# Antibody Fv edits against a DUF6894 domain-containing protein from Methylorubrum

Target sequence: MPRYFFHLHYGPGKRAPDPEGEILPGPEAVRSHALAAARGLVAQTRSDAVRDWFVCAFEVVDEAGTPVLTVPFGDILPDQGD

Starting Fv, with heavy chain (HC) and light chain (LC) each numbered sequentially: VH: QVQLLESGAELARPGASVKLSCKASGYTFTLFKIQWVRQRPGQGLEWIGAIQPADGSTRYSQKFKGKATLTADTSSSTASMQLSSLASEDSAVYYCARDTIFSSYWGQGTSVTVSS VL: DIQMTQSPSSLSASLGGKVTITCKANQDIKGLLAWYQHKPGKGPRLLIYYATDLKSGISSRFSGSGSGRDYSFSISNLEPEDAATYYCLQRYSKRLTFGGGTKLEIK

This is the structural model for those sequences.
């Protein structure tokens, strides 16, 4: 099964690389994992460096570094619609 | 390699509708939003809207609500934009893009000309 | 929709020089701003994201700065291939907004 790396970006010049990655069965599981991880980080409400989670995003890459998915943390909220 | 191939040039009369297509290849179509952008002659880039192919959810610029309708067909990896009630100010080049915070891939553009 | 005011609308500069372009948002966009280069006959090319972060493969002659509502973009040591139109784009809202663009000529 492929390995995917969930690099966190939490503002200008602010990155937290994922050094280990996750072995997941494919791209659909990658999106579900990214959204779950984003929800978990947002639920950790406290006075830390990430105070405005709207600026946060996961950049997900495979072992070759090829982008597979981008998840802005705003994607965890229901849309108000257009 | 990521490629977005847009449909060919359109000539339309005022009041008509056209449907532009954008066929994606080289990546998993359902994992990335498709943005639509236009450029009128001598003008800058205008964002029209975006679609998430996984669930069909859309977001539109307020200017283009009622003008543009975005759809996606996952079986053919094709995003489409219908432009309705065409007027001369809708004459422009229309782009589709797989455009994210971190990376950007654009189609070649589709020219739409509205003339009477 | 968030309004982005980009200036100047055009400018001319000499080879080897430096130029600076600005974008101002009508609200705080928290650094969620990108800069694109657009040449005729090609799609726009992403240069900078998160206001300051250089896209991989893009020359360090390009730089971005700013926060809140006020953002700047600079090109140093100008080369002939830098002739293009440059745009800022805010990504703070799900409804994206380009600035009006800046046409750069190299003389």
């Amino acid at each position: 099964m492929p390995r995917y790396f969930f690099h966190l970006h939490y503002g200008p010049g602010k990155r937290a690389p994922d050094p280990e990655g996750e072995i997941l069965p494919g791209p659909e599981a990658v999106r579900s994992h990214a959204l779950a991880a984003a929800r978990g980080l947002v639920a950790q409400t406290r006075s830390d460096a990430v105070r405005d989670w709207f600026v946060c995003a996961f950049e997900v890459v495979d072992e070759a570094g090829t982008p597979v998915l981008t998840v802005p943390f705003g994607d965890i909220l229901p849309d108000q619609g257009d | 390699q990521v490629q977005l191939l847009e449909s060919g040039a359109e000539l339309a009369r005022p009041g008509a509708s056209v449907k532009l297509s954008c066929k994606a290849s080289g990546y998993t179509f359902t994992l990335f939003k498709i943005q639509w952008v236009r450029q009128r002659p001598g003008q800058g880039l205008e964002w029209i809207g975006a679609i998430q192919p996984a669930d069909g959810s859309t977001r539109y610029s307020q200017k283009f609500k009622g003008k543009a309708t975005l759809t996606a067909d996952t079986s053919s990896s094709t995003a489409s934009m219908q432009l309705s009630s065409l007027a001369s100010e809708d004459s422009a080049v229309y782009y589709c893009a797989r455009d994210t915070i971190f990376s950007s891939y654009w189609g070649q553009g589709t020219s739409v000309t509205v003339s009477s | 929709d968030i309004q982005m005011t980009q200036s100047p609308s055009s400018l001319s500069a000499s080879l080897g020089g430096k130029v600076t372009i600005t974008c101002k948002a009508n609200q705080d966009i928290k650094g969620l701003l990108a800069w694109y280069q657009h040449k005729p006959g090609k799609g726009p090319r992403l240069l900078i994201y998160y206001a300051t972060d250089l896209k991989s493969g893009i020359s360090s002659r390009f730089s971005g700065s700013g926060s809140g509502r006020d953002y700047s973009f600079s090109i140093s040591n100008l080369e002939p291939e830098d002739a293009a139109t440059y745009y800022c784009l805010q990504r703070y809202s799900k409804r994206l907004t380009f600035g009006g663009g800046t046409k750069l000529e190299i003389k």

All structures and binding outcomes here come from computational prediction, not from measurement.

## The CDR1 regions

The first candidate changes LC leucine 32 to tryptophan and is likely a far poorer binder than the starting design. LC Leu32 packs against target Val55, whereas the tryptophan variant yields no reliable model of the complex. The large indole may not fit the space that leucine occupies.

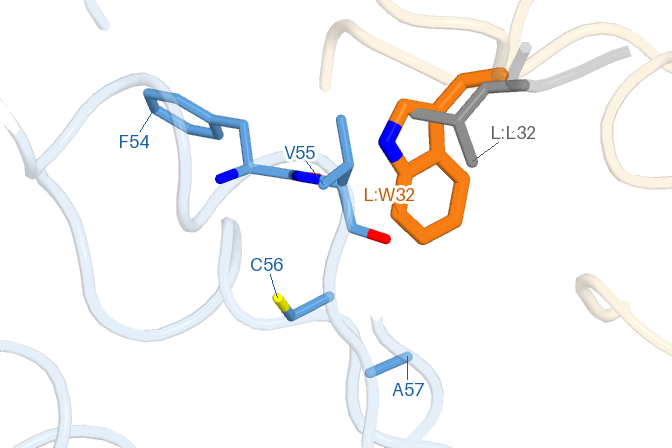
LC leucine 32 (gray) to tryptophan (orange), with target Phe54, Val55, Cys56 and Ala57 in blue. Here and below, any dashes link polar atoms that lie close in one sampled model; a bond that most other predictions lack is treated as absent in the text.

With HC isoleucine 34 changed to methionine, the binder is expected to bind about as tightly. Neither side chain keeps a consistent contact with the target, which probably explains why this hydrophobic exchange matters little. The starting design remains the running best.

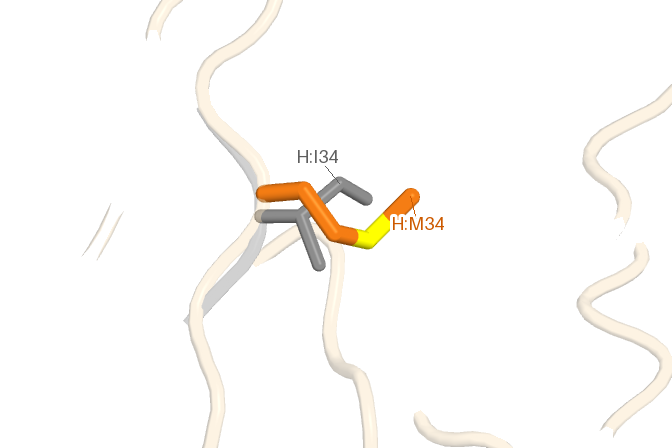
HC isoleucine 34 to methionine, with no target residue near enough to be drawn.

Once LC leucine 32 is changed to phenylalanine, the predicted interaction weakens sharply. As with tryptophan, the complex cannot be modelled with confidence. Two aromatic replacements faring alike suggest that the site beside target Val55 suits a smaller aliphatic group, and leucine stays.

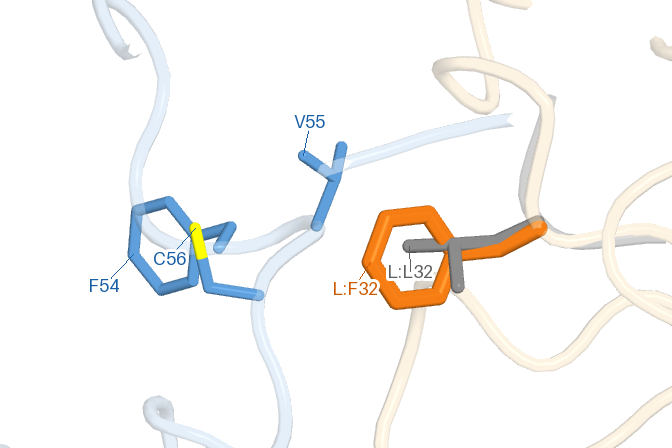
LC leucine 32 to phenylalanine, laid onto the earlier pose beside target Phe54, Val55 and Cys56.

## HC CDR3, HC CDR2 and LC CDR3

Changing HC phenylalanine 102 to glutamate together with LC lysine 94 to leucine likely gives a much poorer binder than the running best. HC Phe102 lies against target His9, Ala57, Glu59 and Thr70, and LC Lys94 hydrogen-bonds to the backbone of target Gly74. The variant has no dependable binding mode. Glutamate would bring a negative charge close to target Glu59, and leucine's side chain cannot hydrogen-bond, so either edit could contribute. Neither is kept.

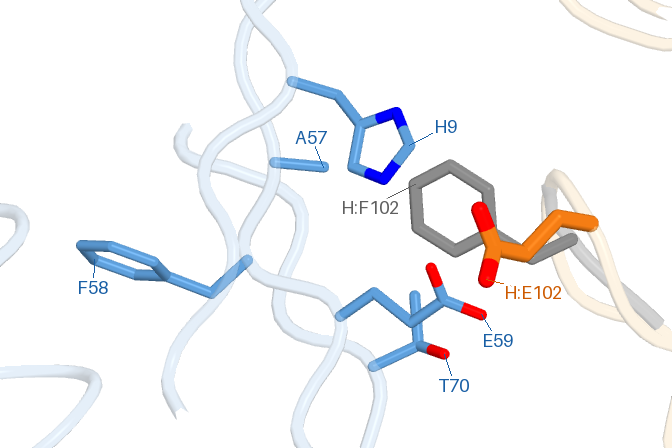
HC phenylalanine 102 to glutamate, laid onto the earlier pose near target His9, Ala57, Glu59 and Thr70.

With HC threonine 58 to lysine and HC phenylalanine 102 to glutamate, the binder is expected to bind far less tightly. HC Thr58 only grazes target Asp82, and again no credible complex emerges. The glutamate common to both candidates is the natural suspect, although it is never tested alone. Both edits are dropped.

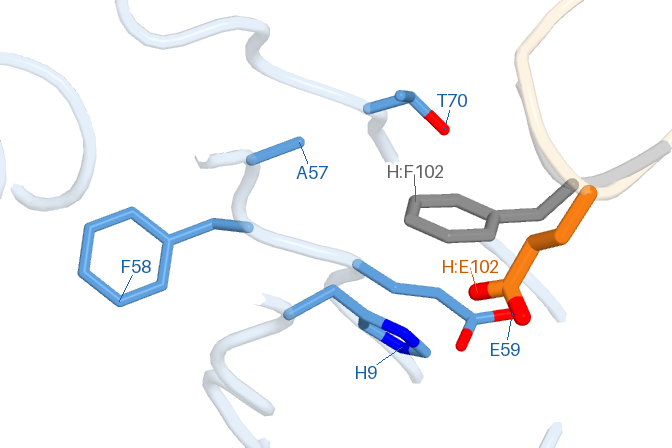
HC phenylalanine 102 to glutamate in this second pairing, laid onto the earlier pose near target His9, Ala57, Glu59 and Thr70.

Once HC arginine 59 is changed to proline, the predicted interaction strengthens. Arginine forms salt bridges with target Asp79 and Asp82 and a hydrogen bond to the backbone of target Gly81, while proline merely brushes Asp79. Elsewhere, however, HC Gln52 and Ala54 now pack against target Arg31, and HC Asp55 forms a salt bridge with it. Giving up the hold on the target's acidic tail may let CDR2 settle against this helical residue. The candidate becomes the running best.

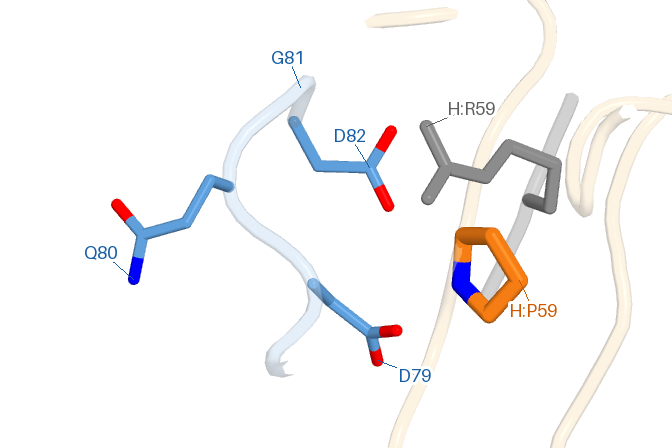
HC arginine 59 to proline, with target Asp79, Gln80, Gly81 and Asp82.

## HC CDR1 and CDR3 with the LC loops

Changing HC leucine 31 to asparagine and HC serine 103 to tyrosine likely gives a better binder than the running best. HC Leu31 only packs against target Pro27, Val68 and Leu69; asparagine keeps the Leu69 contact and hydrogen-bonds to the backbones of the other two. HC Ser103 makes no lasting contact, but tyrosine reaches target Glu59 and Pro67, packing against both and hydrogen-bonding to the glutamate.

Nearby, HC Phe32 gains target Pro67 and HC Thr28 shifts from target Pro27 to Glu28, while HC Ser57 and Thr58 lose hydrogen bonds to target Asp79. Both edits add plausible polar contacts, and this comparison cannot divide the credit. Both are carried forward.

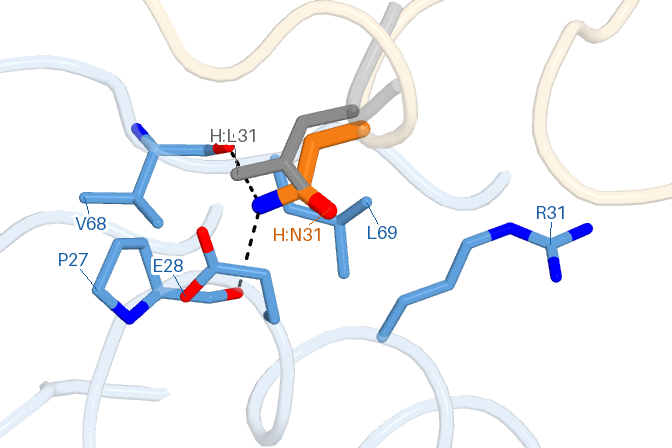
HC leucine 31 to asparagine, with target Pro27, Glu28, Arg31, Val68 and Leu69.

With LC arginine 95 changed to glutamate, the binder is expected to bind much less tightly. In the running best, this arginine has only marginal contact with target Gly81 and Asp82, yet the variant cannot be placed reliably on the target. Repulsion from the acidic tail is a more plausible cause than the loss of such faint contacts. Arginine is retained.

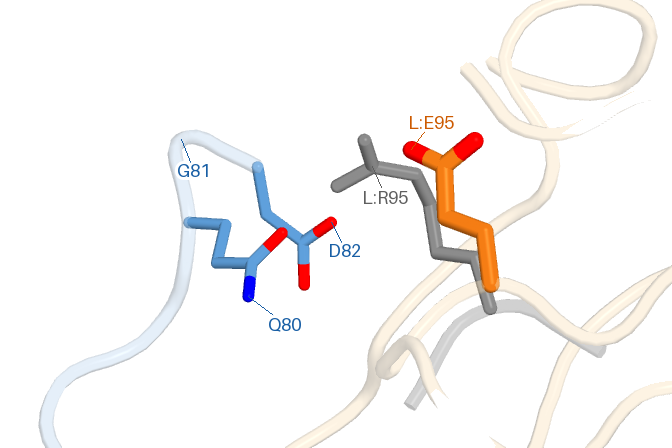
LC arginine 95 to glutamate, laid onto the earlier pose near target Gln80, Gly81 and Asp82.

Once HC asparagine 31 to leucine and LC tyrosine 50 to histidine are introduced, the predicted interaction weakens greatly. The restored leucine packs against target Pro27, Arg31, Val68 and Leu69 but forfeits both backbone hydrogen bonds. LC Tyr50 covers target His9, Gly11, Pro12 and Val55 and hydrogen-bonds to the Val55 backbone, whereas histidine keeps only Pro12. Either loss could matter, and neither edit is kept.

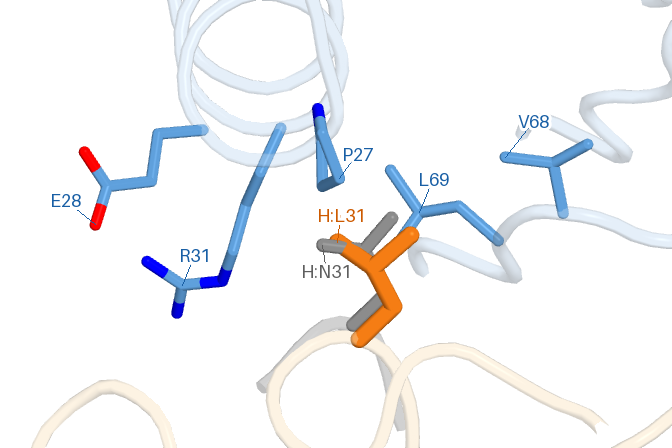
HC asparagine 31 to leucine, with target Pro27, Glu28, Arg31, Val68 and Leu69.

Changing LC lysine 94 to arginine likely leaves the binder on par with the running best. Lysine by now forms a salt bridge with target Asp79. Arginine preserves it, packs against target Asp75 and Asp79, and hydrogen-bonds to the backbones of target Gly74, Asp75 and Leu77. These additions bring no clear predicted benefit, perhaps because the shared positive charge is what counts. Lysine stays.

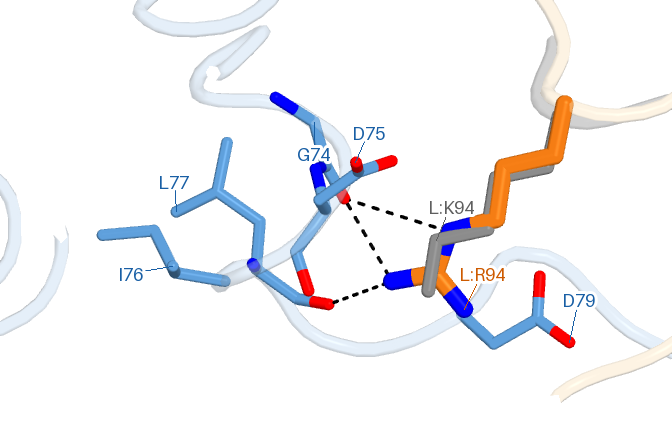
LC lysine 94 to arginine, with target Gly74, Asp75, Leu77 and Asp79.

With LC tyrosine 50 changed to alanine, the binder is expected to bind less tightly. The methyl group scarcely reaches target Pro12, and the broad packing and the hydrogen bond to target Val55 disappear. Together with the histidine candidate, this suggests that the site rewards tyrosine's full reach, so tyrosine is kept.

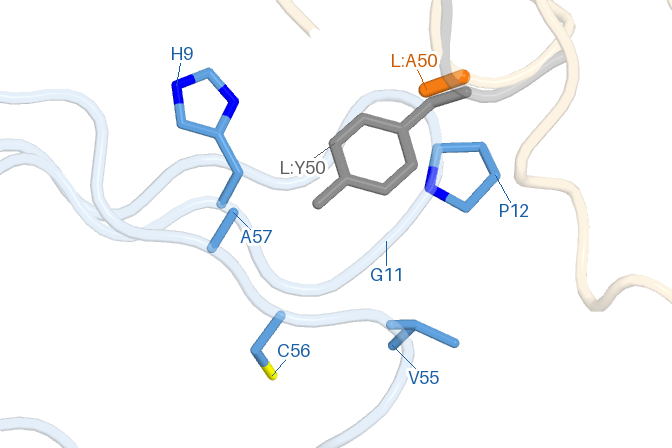
LC tyrosine 50 to alanine, with target His9, Gly11, Pro12 and Val55.

## The HC loops and LC CDR2

Once HC threonine 28 to leucine and HC phenylalanine 102 to leucine are introduced, the predicted interaction weakens markedly. HC position 28 trades target Glu28 for Pro27. HC Leu102 still meets target His9 and Glu59 but no longer Ala57 or Thr70. Other contacts shift, including the loss of the hydrogen bond from HC Asn31 to target Pro27. Leucine may cover the target's strands less well than a flat ring, though the two edits are not separated. Both are discarded.

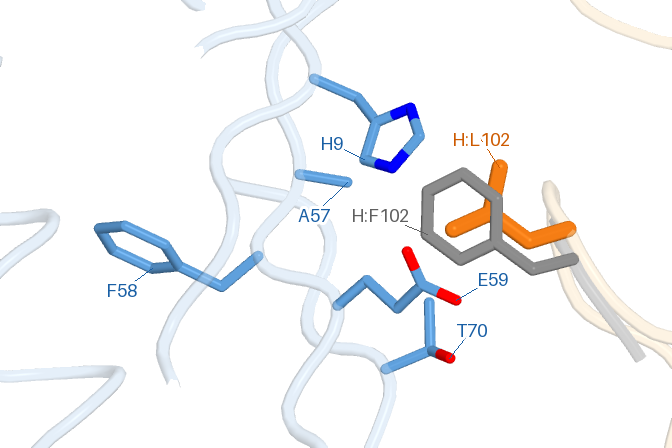
HC phenylalanine 102 to leucine, with target His9, Ala57, Glu59 and Thr70.

Changing HC tyrosine 103 to valine likely gives a far poorer binder than the running best. Valine holds no stable contact, so the hydrogen bond to target Glu59 and the packing on Glu59 and Pro67 are lost. The loop's other contacts also move: HC Thr100 leaves target Thr70, and HC Ile101 shifts from target Pro72 to His9 and Thr70. Like the original serine, valine appears too short to reach the target. Tyrosine remains.

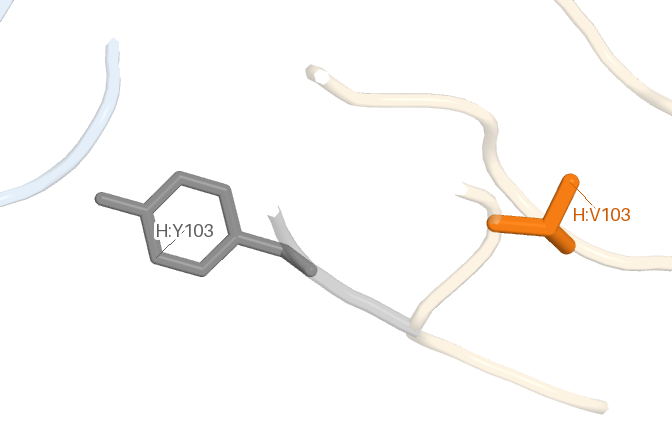
HC tyrosine 103 to valine, with the old binder laid onto the new pose and no target residue near enough to be drawn.

With HC glutamine 52 changed to tyrosine, the binder is expected to bind far less tightly. Glutamine packs against target Arg31, whereas tyrosine only skims target Asp75. The salt bridge from HC Asp55 to Arg31 also disappears, suggesting that the bulky ring disturbs the fit of CDR2 around that arginine. The edit is not kept.

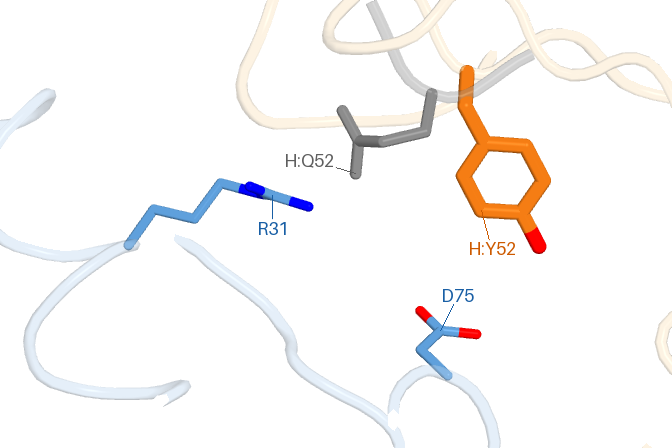
HC glutamine 52 to tyrosine, with target Arg31 and Asp75.

Once HC threonine 100 is changed to aspartate, the predicted interaction strengthens. Aspartate keeps the packing against target Thr70 and adds a hydrogen bond to it, plausibly because a short carboxylate makes a well-placed acceptor. HC Thr28 also regains target Pro27, and HC Ser57 recovers its hydrogen bond to target Asp79. This candidate becomes the running best.

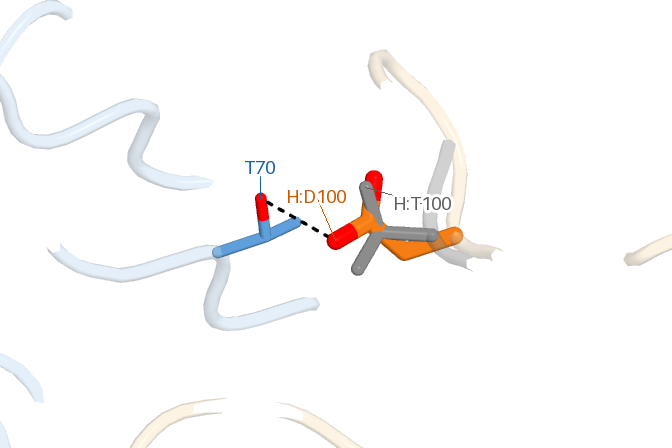
HC threonine 100 to aspartate, with target Thr70.

Changing HC phenylalanine 102 to tyrosine and LC aspartate 53 to serine likely gives a much poorer binder than the running best. Tyrosine adds a hydrogen bond to target His9 but loses target Ala57. Serine gives up aspartate's hydrogen bond to the backbone of target Gly13. HC Ile101 and Tyr103 also stop packing against target Pro72 and Glu59, respectively. The added hydroxyl may displace CDR3, but the LC edit could equally be responsible. Neither is carried forward.

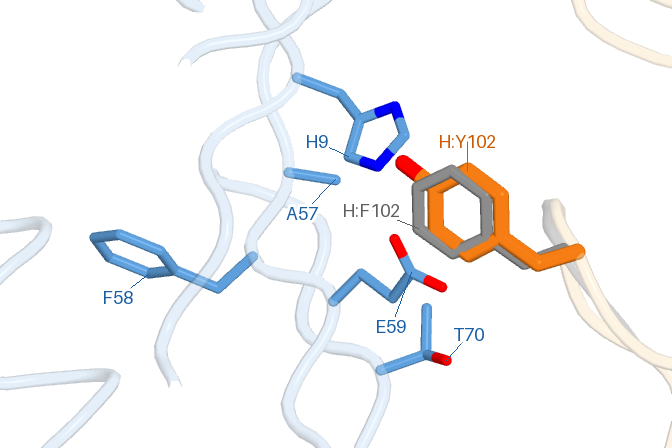
HC phenylalanine 102 to tyrosine, with target His9, Ala57, Glu59 and Thr70.

## The whole interface

The best design carries four HC edits: leucine 31 to asparagine, arginine 59 to proline, threonine 100 to aspartate and serine 103 to tyrosine. Its interface is modelled confidently, and it is predicted to bind far better than the starting design.

Final sequence: VH: QVQLLESGAELARPGASVKLSCKASGYTFTNFKIQWVRQRPGQGLEWIGAIQPADGSTPYSQKFKGKATLTADTSSSTASMQLSSLASEDSAVYYCARDDIFYSYWGQGTSVTVSS VL: DIQMTQSPSSLSASLGGKVTITCKANQDIKGLLAWYQHKPGKGPRLLIYYATDLKSGISSRFSGSGSGRDYSFSISNLEPEDAATYYCLQRYSKRLTFGGGTKLEIK

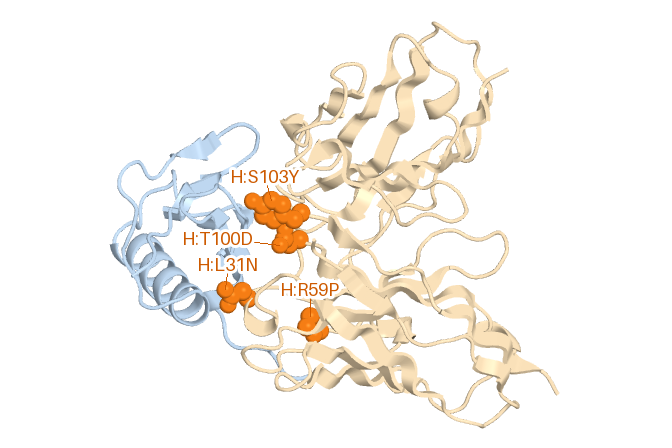
The final complex, with the target pale blue, the binder pale orange and the side chains that differ from the start as orange spheres.

On the target's strands, the predictions favor phenylalanine at HC 102 over target His9, Ala57, Glu59 and Thr70. It is flanked by a short hydrogen-bond acceptor at HC 100 for Thr70 and a tyrosine at HC 103 that reaches Glu59 and Pro67. Every candidate replacing HC Phe102 fares much worse, though each carries a second edit.

Around the target's Pro27 and Arg31, the favored design uses an amide at HC 31 for backbone hydrogen bonds, glutamine at HC 52 and an acid at HC 55, with proline preferred to arginine at HC 59. On the LC, the predictions favor leucine at 32 and tyrosine at 50 against target Val55, and retain basic residues at 94 and 95 near the acidic tail.

The predictions argue against aromatic rings at LC 32, tyrosine at HC 52, short side chains at LC 50 or HC 103, and glutamate at LC 95 or, probably, HC 102.